# Replacements in a minibinder against ribosomal protein uS11

The target was small ribosomal subunit protein uS11 from a Berkelbacteria bacterium, and the starting design was a 70-residue minibinder. All structures and outcomes described here were computed, and none was measured experimentally.

Target sequence: MAPTSSKKTKKHIKLPKARVYIHTSFNNTIITITDLNGNAYGFASAGTCGYKGTRKATPYAATVTANAIIDKLKNFGTNEIEIYISGVGVGRDTALRAFANSGLTIAAIKDRTPIAFNGPRPKKPRRV

Starting design: PPYTEDDGEDLMLELLAMFPRFVMRDYTQEEYDMLYDHLDYILDLLIEGASAEEVDRAADRFRRDIRAAQ

The predicted pose of the binder on its target:
Amino acid sequence: MAPTSSKKTKKHIKLPKARVYIHTSFNNTIITITDLNGNAYGFASAGTCGYKGTRKATPYAATVTANAIIDKLKNFGTNEIEIYISGVGVGRDTALRAFANSGLTIAAIKDRTPIAFNGPRPKKPRRV
Amino acid sequence: PPYTEDDGEDLMLELLAMFPRFVMRDYTQEEYDMLYDHLDYILDLLIEGASAEEVDRAADRFRRDIRAAQ
Repeated sequence: MAPTSSKKTKKHIKLPKARVYIHTSFNNTIITITDLNGNAYGFASAGTCGYKGTRKATPYAATVTANAIIDKLKNFGTNEIEIYISGVGVGRDTALRAFANSGLTIAAIKDRTPIAFNGPRPKKPRRV
Repeated sequence: PPYTEDDGEDLMLELLAMFPRFVMRDYTQEEYDMLYDHLDYILDLLIEGASAEEVDRAADRFRRDIRAAQ
């Protein structure tokens, strides 16, 4: 039985290859670092970077969020990432651009945005 | 008492790890928006220093919702 770890120091986490999950919507961007097995090691969002309300939905907030993740990845010694992106929003392209400019090797970009968009039974438009 | 920063981070990492598994299967835009907004709400509770009991209730509801979306 492994003890529950609440270690305060993270000085020796090494993650040479990581996955980066970018979740975007109209209201926010949340980005998560995992290992190749899906275990989470870090995250950032527009909220953790100090943005509130509509400012969370800006390209600038998405850039700041992505840069926070890039810093964490560099502290983990990461050389290579696989990017999984889900959702549509204003921060989607901005976050991807930040990772492309980071110096990290991007091994793959995979889009997991919901698929039923062109399915055999298109959903009726909703009135709101 | 509120979650500490470290315990809040650990909670969010747990919940966020469930979300990638969810997006590897078929889901609707409505399911995605509901679950994503719920994660964002939990994160706001942690940032604002809400009580651990309030955070735990929100987290338990998220766990139910993501499992039911299966």

The binder laid two helices across the target's strands and neighbouring loops. On its first helix, M12, L13 and L16 gathered around target F43, while F19, P20 and M24 met target H23, Y21 and R112, respectively. On the second, Y32 and Y36 hydrogen-bonded to the target backbone, and D40 and D44 formed salt bridges with target K56.

Each design was built on the best one so far, called the template, and compared with it. Replacements always refer to the binder.

## M24E, Y36F and L43A

M24 had packed on target R112, and L43 on target F43 and T48. Y36 had lain against target H23, T24, S25, N28 and I30, hydrogen-bonding to the backbone there. Together, the replacements were predicted to be neutral, and the template stayed. E24 formed a salt bridge with target R19 and hydrogen bonds to Y21 and the R112 backbone. F36 preserved the ring's packing, while A43 lost contact. Gains and losses may have cancelled.

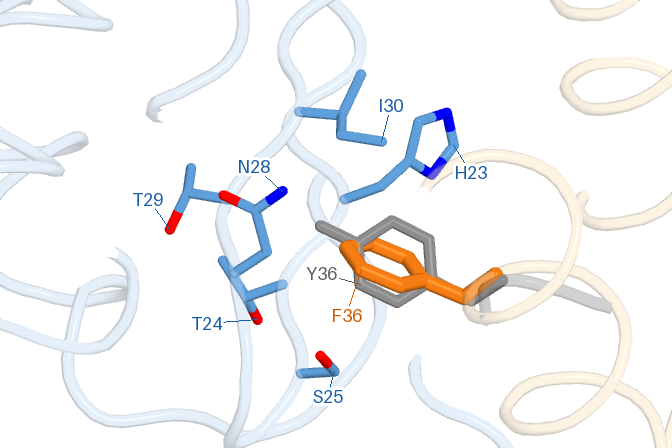
Y36F beside target H23, T24, S25, N28 and I30, with the old side chain gray, the new one orange and target residues blue. Only one of the repeated predictions is pictured each time, with dashes for its possible hydrogen bonds; the text follows the consensus of the predictions, so the two can differ.

## L16I and V23I

L16 had rested on target I30 and F43, and V23 had grazed target S86 and R112. Predicted affinity was essentially unchanged, and neither replacement was kept. I16 packed on target T32, A40 and F43, but I23 made no lasting contact. The binder shifted, gaining a hydrogen bond from D33 to target H23 while losing packing at its own F19, P20 and Y27, apparently an even trade.

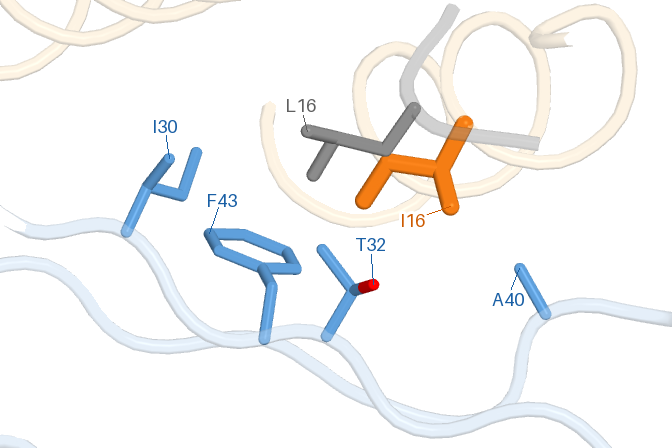
L16I with target I30, T32, A40 and F43.

## D6G, L16F and L43F

D6 had brushed target K8, and both leucines had packed on target F43. This design was a poorer predicted binder and was dropped. It could not be placed reliably on the target. Two added rings around target F43 may have caused crowding, although glycine could also have loosened the first helix.

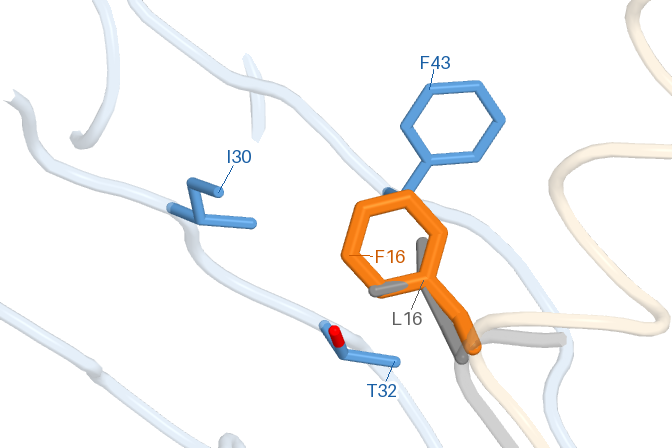
L16F near target I30, T32 and F43.

## Y27P, Q29R and L43D

Y27 had hydrogen-bonded to the target R112 backbone and packed on P114, which Q29 lightly touched. L43 had lain on target F43 and T48. The combination was predicted to stabilize the complex and became the template. D43 hydrogen-bonded to target S45, while P27 and R29 made only glancing contacts. Binder D26 gained a salt bridge with target R112, and Y32 an additional hydrogen bond to S86. Proline may have set the loop in a shape that presented D26, but the replacements' contributions could not be separated.

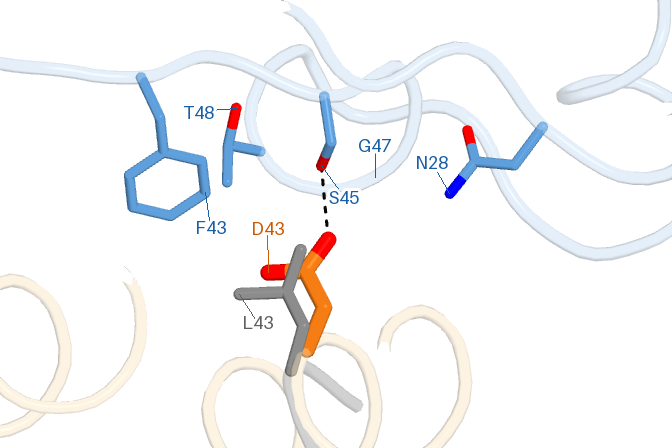
L43D among target N28, F43, S45, G47 and T48.

## F19Y and D44N

F19 had packed on target H23, and D44 had paired with target K56. Predicted affinity fell, so the template was retained. Y19 still met H23, but N44 offered K56 a neutral hydrogen bond in place of the salt bridge, a plausible cost. Binder V23 gained a backbone hydrogen bond to target R112, while L16, M24 and Y32 each gave up some contact.

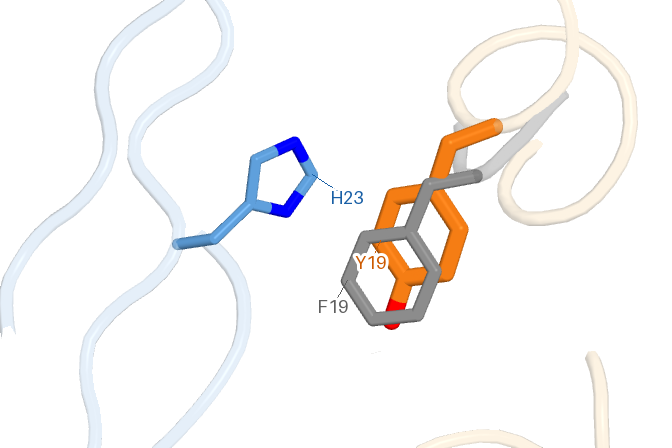
F19Y against target H23.

## E30A and M34R

Neither E30 nor M34, both on the second helix, had been in steady contact with the target. The pair made no appreciable difference to predicted affinity and was not kept. A30 only skimmed target F117 and N118, and R34 stayed clear, consistent with positions outside the main interface.

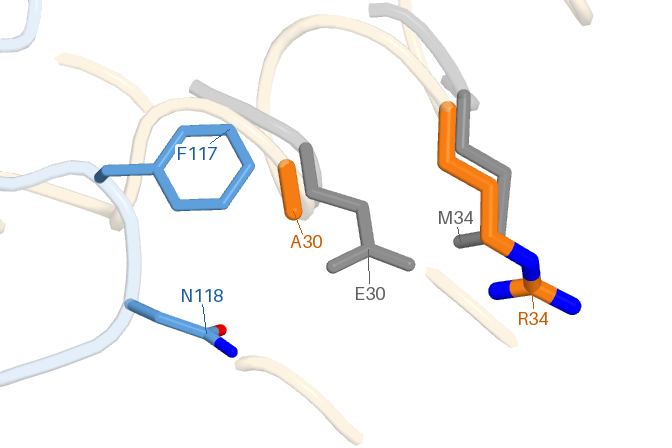
E30A and M34R with target F117 and N118.

## F19H, Y36R and D37N

F19 and Y36 had both contacted target H23, with Y36 also covering T24, S25, N28 and I30. D37 had hydrogen-bonded to target N27. The design was expected to be a much weaker binder and was discarded. No dependable binding arrangement emerged. Exchanging the closely packed ring at position 36 for a flexible, charged arginine was a likely cause, though the other replacements may have contributed.

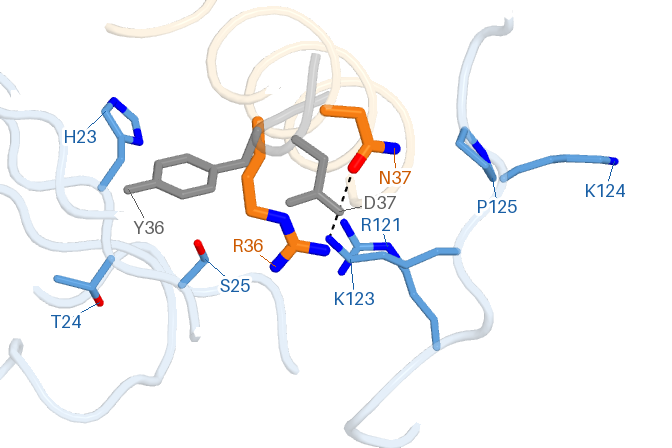
Y36R and D37N with target H23, T24, S25, R121, K123, K124 and P125.

## M18R and S51P

M18 on the first helix and S51 in a loop had made no persistent target contacts. These replacements were predicted to be neutral, leaving the template in place. Neither new side chain engaged the target, and binder Y32 lost its packing on target G87 without evident cost.

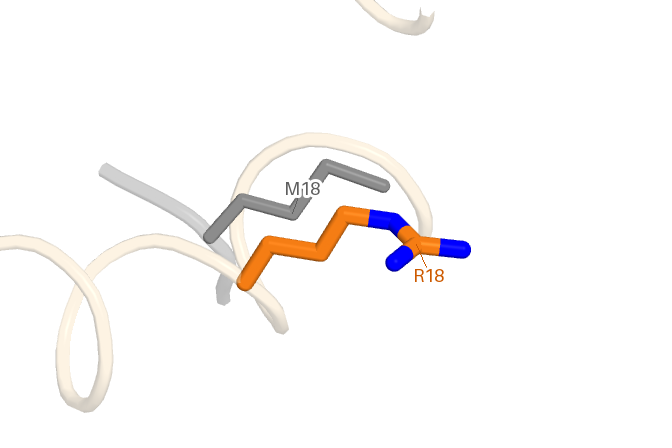
M18R, with no target residue close enough to be drawn.

## L13Y and R29F

L13 had spanned target A40, Y41, G42 and F43, while R29 had grazed target P114 and A116. The pair was predicted to be strongly deleterious and was set aside. Y13 no longer packed on A40, F29 barely reached P114, and binder Y32 lost a hydrogen bond to target S86. Tyrosine may have fitted this surface less well than leucine, but those modest changes did not fully explain so large a drop.

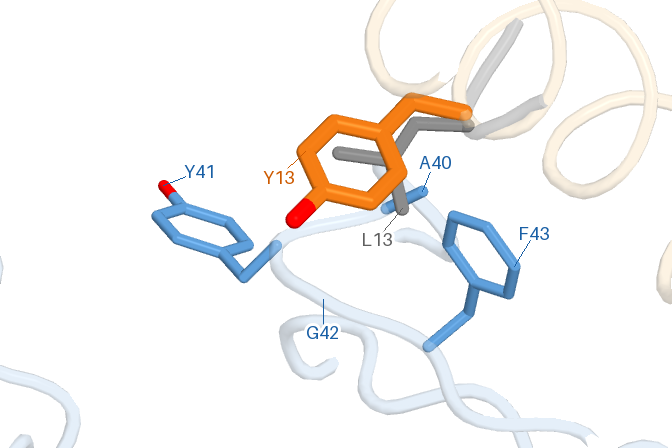
L13Y over target A40, Y41, G42 and F43.

## L13D and R25Y

L13 had covered the target stretch from A40 to F43, whereas R25 had no regular partner. Predicted affinity was far lower, and the template stayed. D13 hardly touched that stretch, and Y25 found no partner either. The binder moved, separating M24 from target R112 and breaking Y32's hydrogen bond to the target S86 backbone. A short, charged side chain probably could not supply leucine's nonpolar packing.

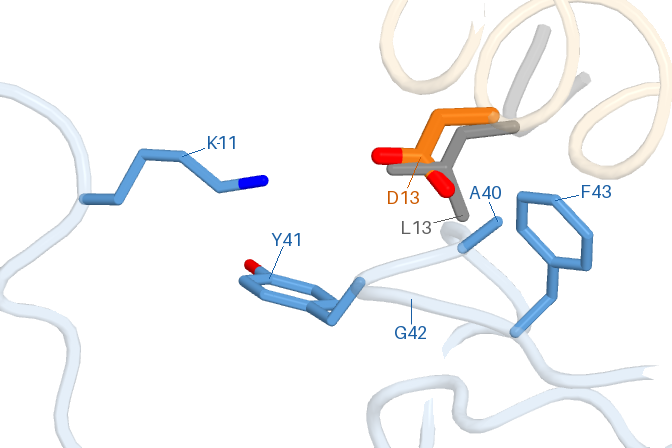
L13D with target K11, A40, Y41, G42 and F43.

## D10S and Y32F

D10 had formed a salt bridge with target K10. Y32 had hydrogen-bonded to target T24 and S86 and packed on S86, G87 and P114. The replacements were predicted to destabilize the complex and were not adopted. S10 lost contact, and F32 only brushed target S86 and R112. As the binder shifted, L16 left target I30 and M24 left R112. The tyrosine hydroxyl had probably helped hold the binder in position.

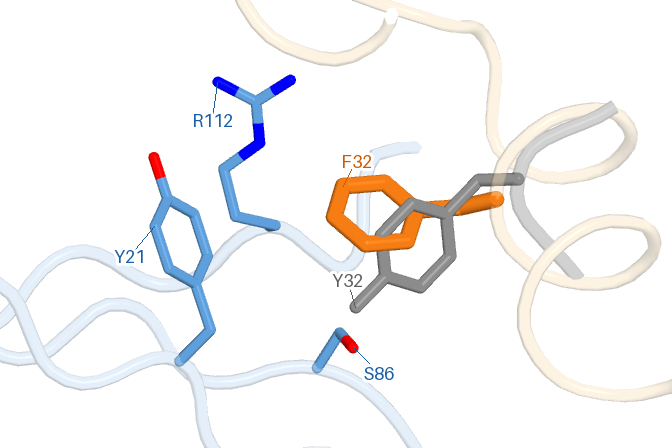
Y32F near target Y21, S86 and R112, with the old binder laid onto the new pose.

## P20I and E48D

P20 had packed on target Y21, and E48 had lacked a steady contact. This design was a better predicted binder and took over as the template. I20 reached both Y21 and target T32, and D48 formed a salt bridge with target K52. Binder L16 also gained T32, while V23 lost packing on target R112. Fuller nonpolar coverage, the new charge pair and removal of a proline from a helix could each have helped.

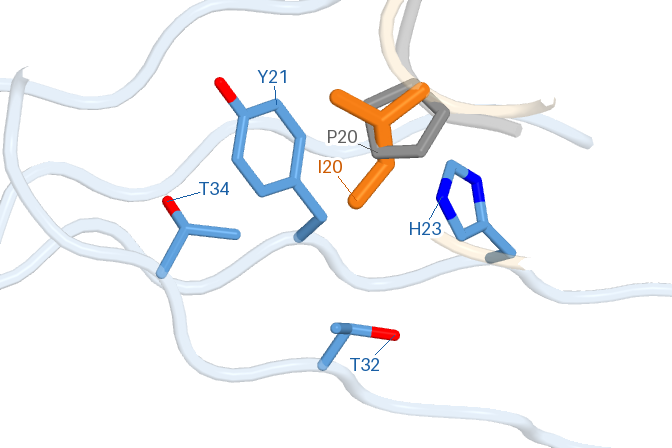
P20I with target Y21, H23, T32 and T34.

## D10A and Y36F

In this template, D10 had only grazed target K10. Y36 had packed on target H23, T24, S25, N28 and I30, with hydrogen bonds to the H23 and N28 backbone. The pair was predicted to be beneficial, and both replacements were carried forward. A10 made no lasting contact, and F36 kept all the packing without the hydrogen bonds. As in the earlier Y36F design, the hydroxyl appeared dispensable. The contacts did not explain the gain, though alanine may have favored the helix.

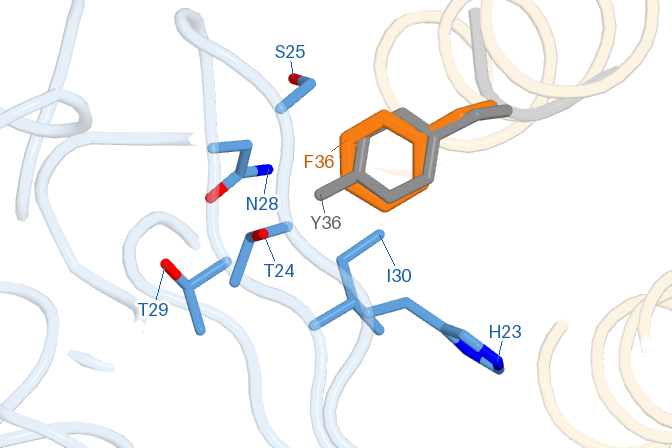
Y36F against target H23, T24, S25, N28, T29 and I30.

## L13E, L16M and M24S

L13 had lain along target A40 to F43, L16 on target I30, T32 and F43, and M24 on target Y84 and R112. The design was expected to be a weaker binder and was not kept. E13 gained a salt bridge with target K10, and M16, I20 and Y32 picked up target H23. However, both E13 and M16 lost target F43, and S24 retained only the backbone hydrogen bond to R112. The lost packing likely outweighed the additions.

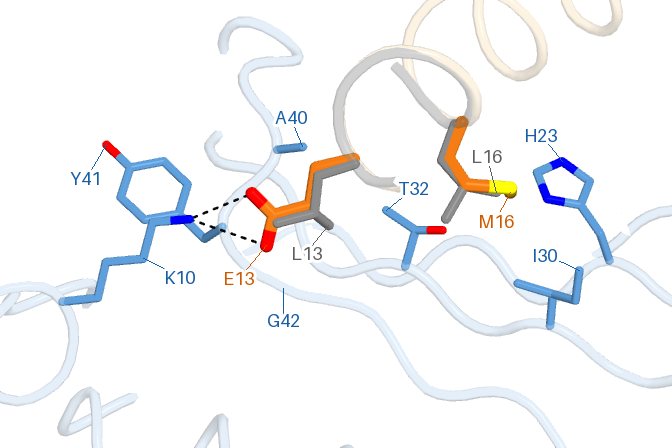
L13E and L16M with target K10, H23, I30, T32, A40, Y41 and G42.

## T28N and D44N

T28, in the loop between the contacting helices, had lightly touched target P114, and D44 had formed its salt bridge with target K56. Predicted affinity was lower, so the template remained. N28 on the binder skimmed target P114 and I115, and N44 again kept only a hydrogen bond. Both designs containing D44N had lost ground, suggesting that the negative charge mattered.

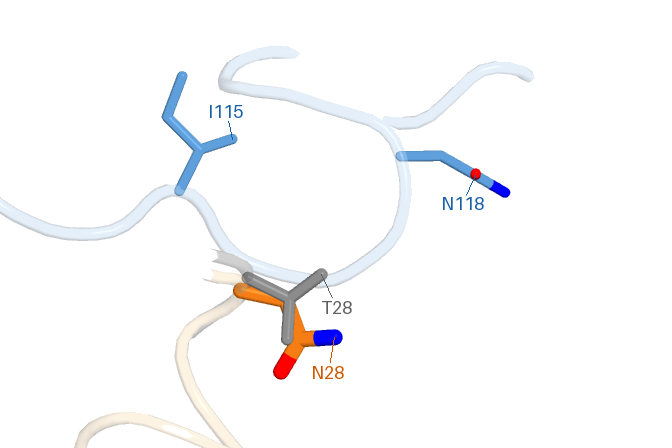
T28N near target I115 and N118.

## R29E and E30H

R29 had brushed target P114, I115 and A116, and E30 had just reached target N118. The complex was predicted to be about as stable as before, and the template was unchanged. E29 still grazed P114, while H30 had no steady partner. That even a charge reversal was tolerated suggested these peripheral positions contributed little.

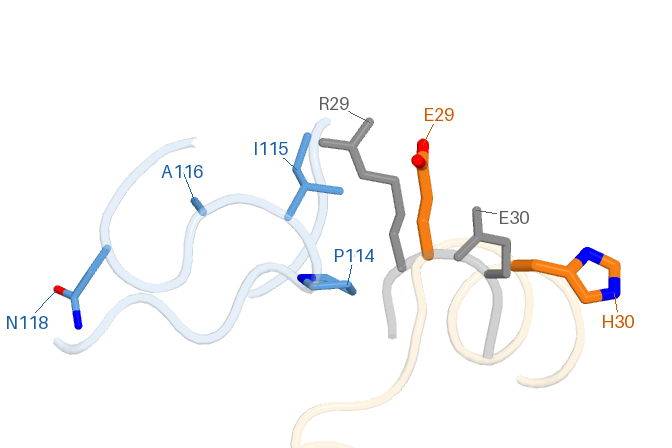
R29E and E30H with target P114, I115, A116 and N118.

## E9G, L16Y and R29Q

E9 had packed on target F43, L16 on target I30, T32 and F43, and R29 had skimmed target P114 to A116. The replacements were predicted to destabilize the complex severely and were discarded. G9 scarcely touched F43, Y16 lost T32, and Q29 remained peripheral. As with L16F, an aromatic ring had arrived alongside a glycine, so crowding and a loosened helix were both possible causes.

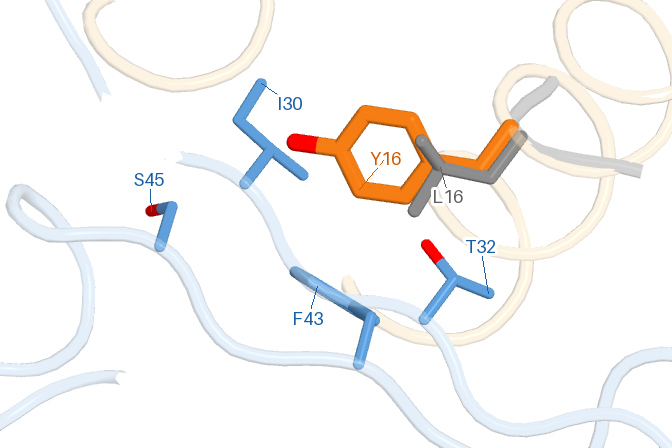
L16Y with target I30, T32, F43 and S45.

## The final design

The best design was the template produced by D10A and Y36F, which also carried P20I, Y27P, Q29R, L43D and E48D. Its predicted affinity was far higher than that of the starting design, and its interface was modelled with confidence.

Final design: PPYTEDDGEALMLELLAMFIRFVMRDPTREEYDMLFDHLDYIDDLLIDGASAEEVDRAADRFRRDIRAAQ

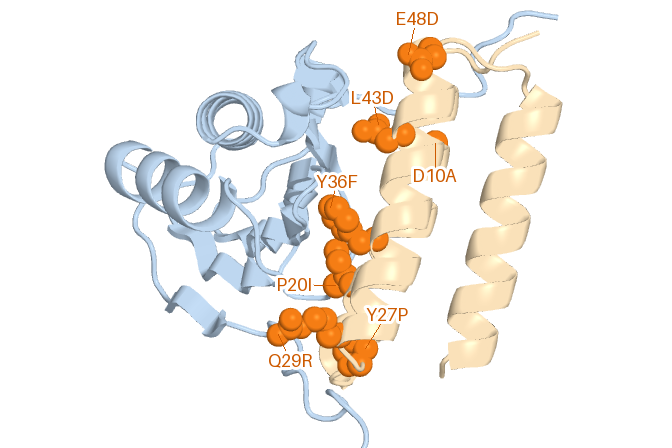
The whole final complex, with the target pale blue, the binder pale orange and side chains that differ from the start as orange spheres.

## What this target wants from a binder

The predictions favored nonpolar packing along the binder's first helix: M12, L13 and L16 around target F43, F19 on target H23, I20 on target Y21 and T32, and M24 on target Y84 and R112. On the second helix, they favored tyrosine at position 32, hydrogen-bonding to the target T24 and S86 backbone, and an aromatic ring at 36, where phenylalanine sufficed.

Acidic side chains suited the surrounding polar sites, with binder D26 facing target R112, D40 and D44 facing K56, D43 facing S45, and D48 facing K52. Binder positions 18, 30, 34 and 51 appeared tolerant.

The predictions disfavored designs with tyrosine or an acid at position 13, an aromatic ring at 16, phenylalanine at 32, arginine at 36, asparagine at 44, or glycine early in the first helix. Because replacements always came in groups, each of these preferences remains an inference.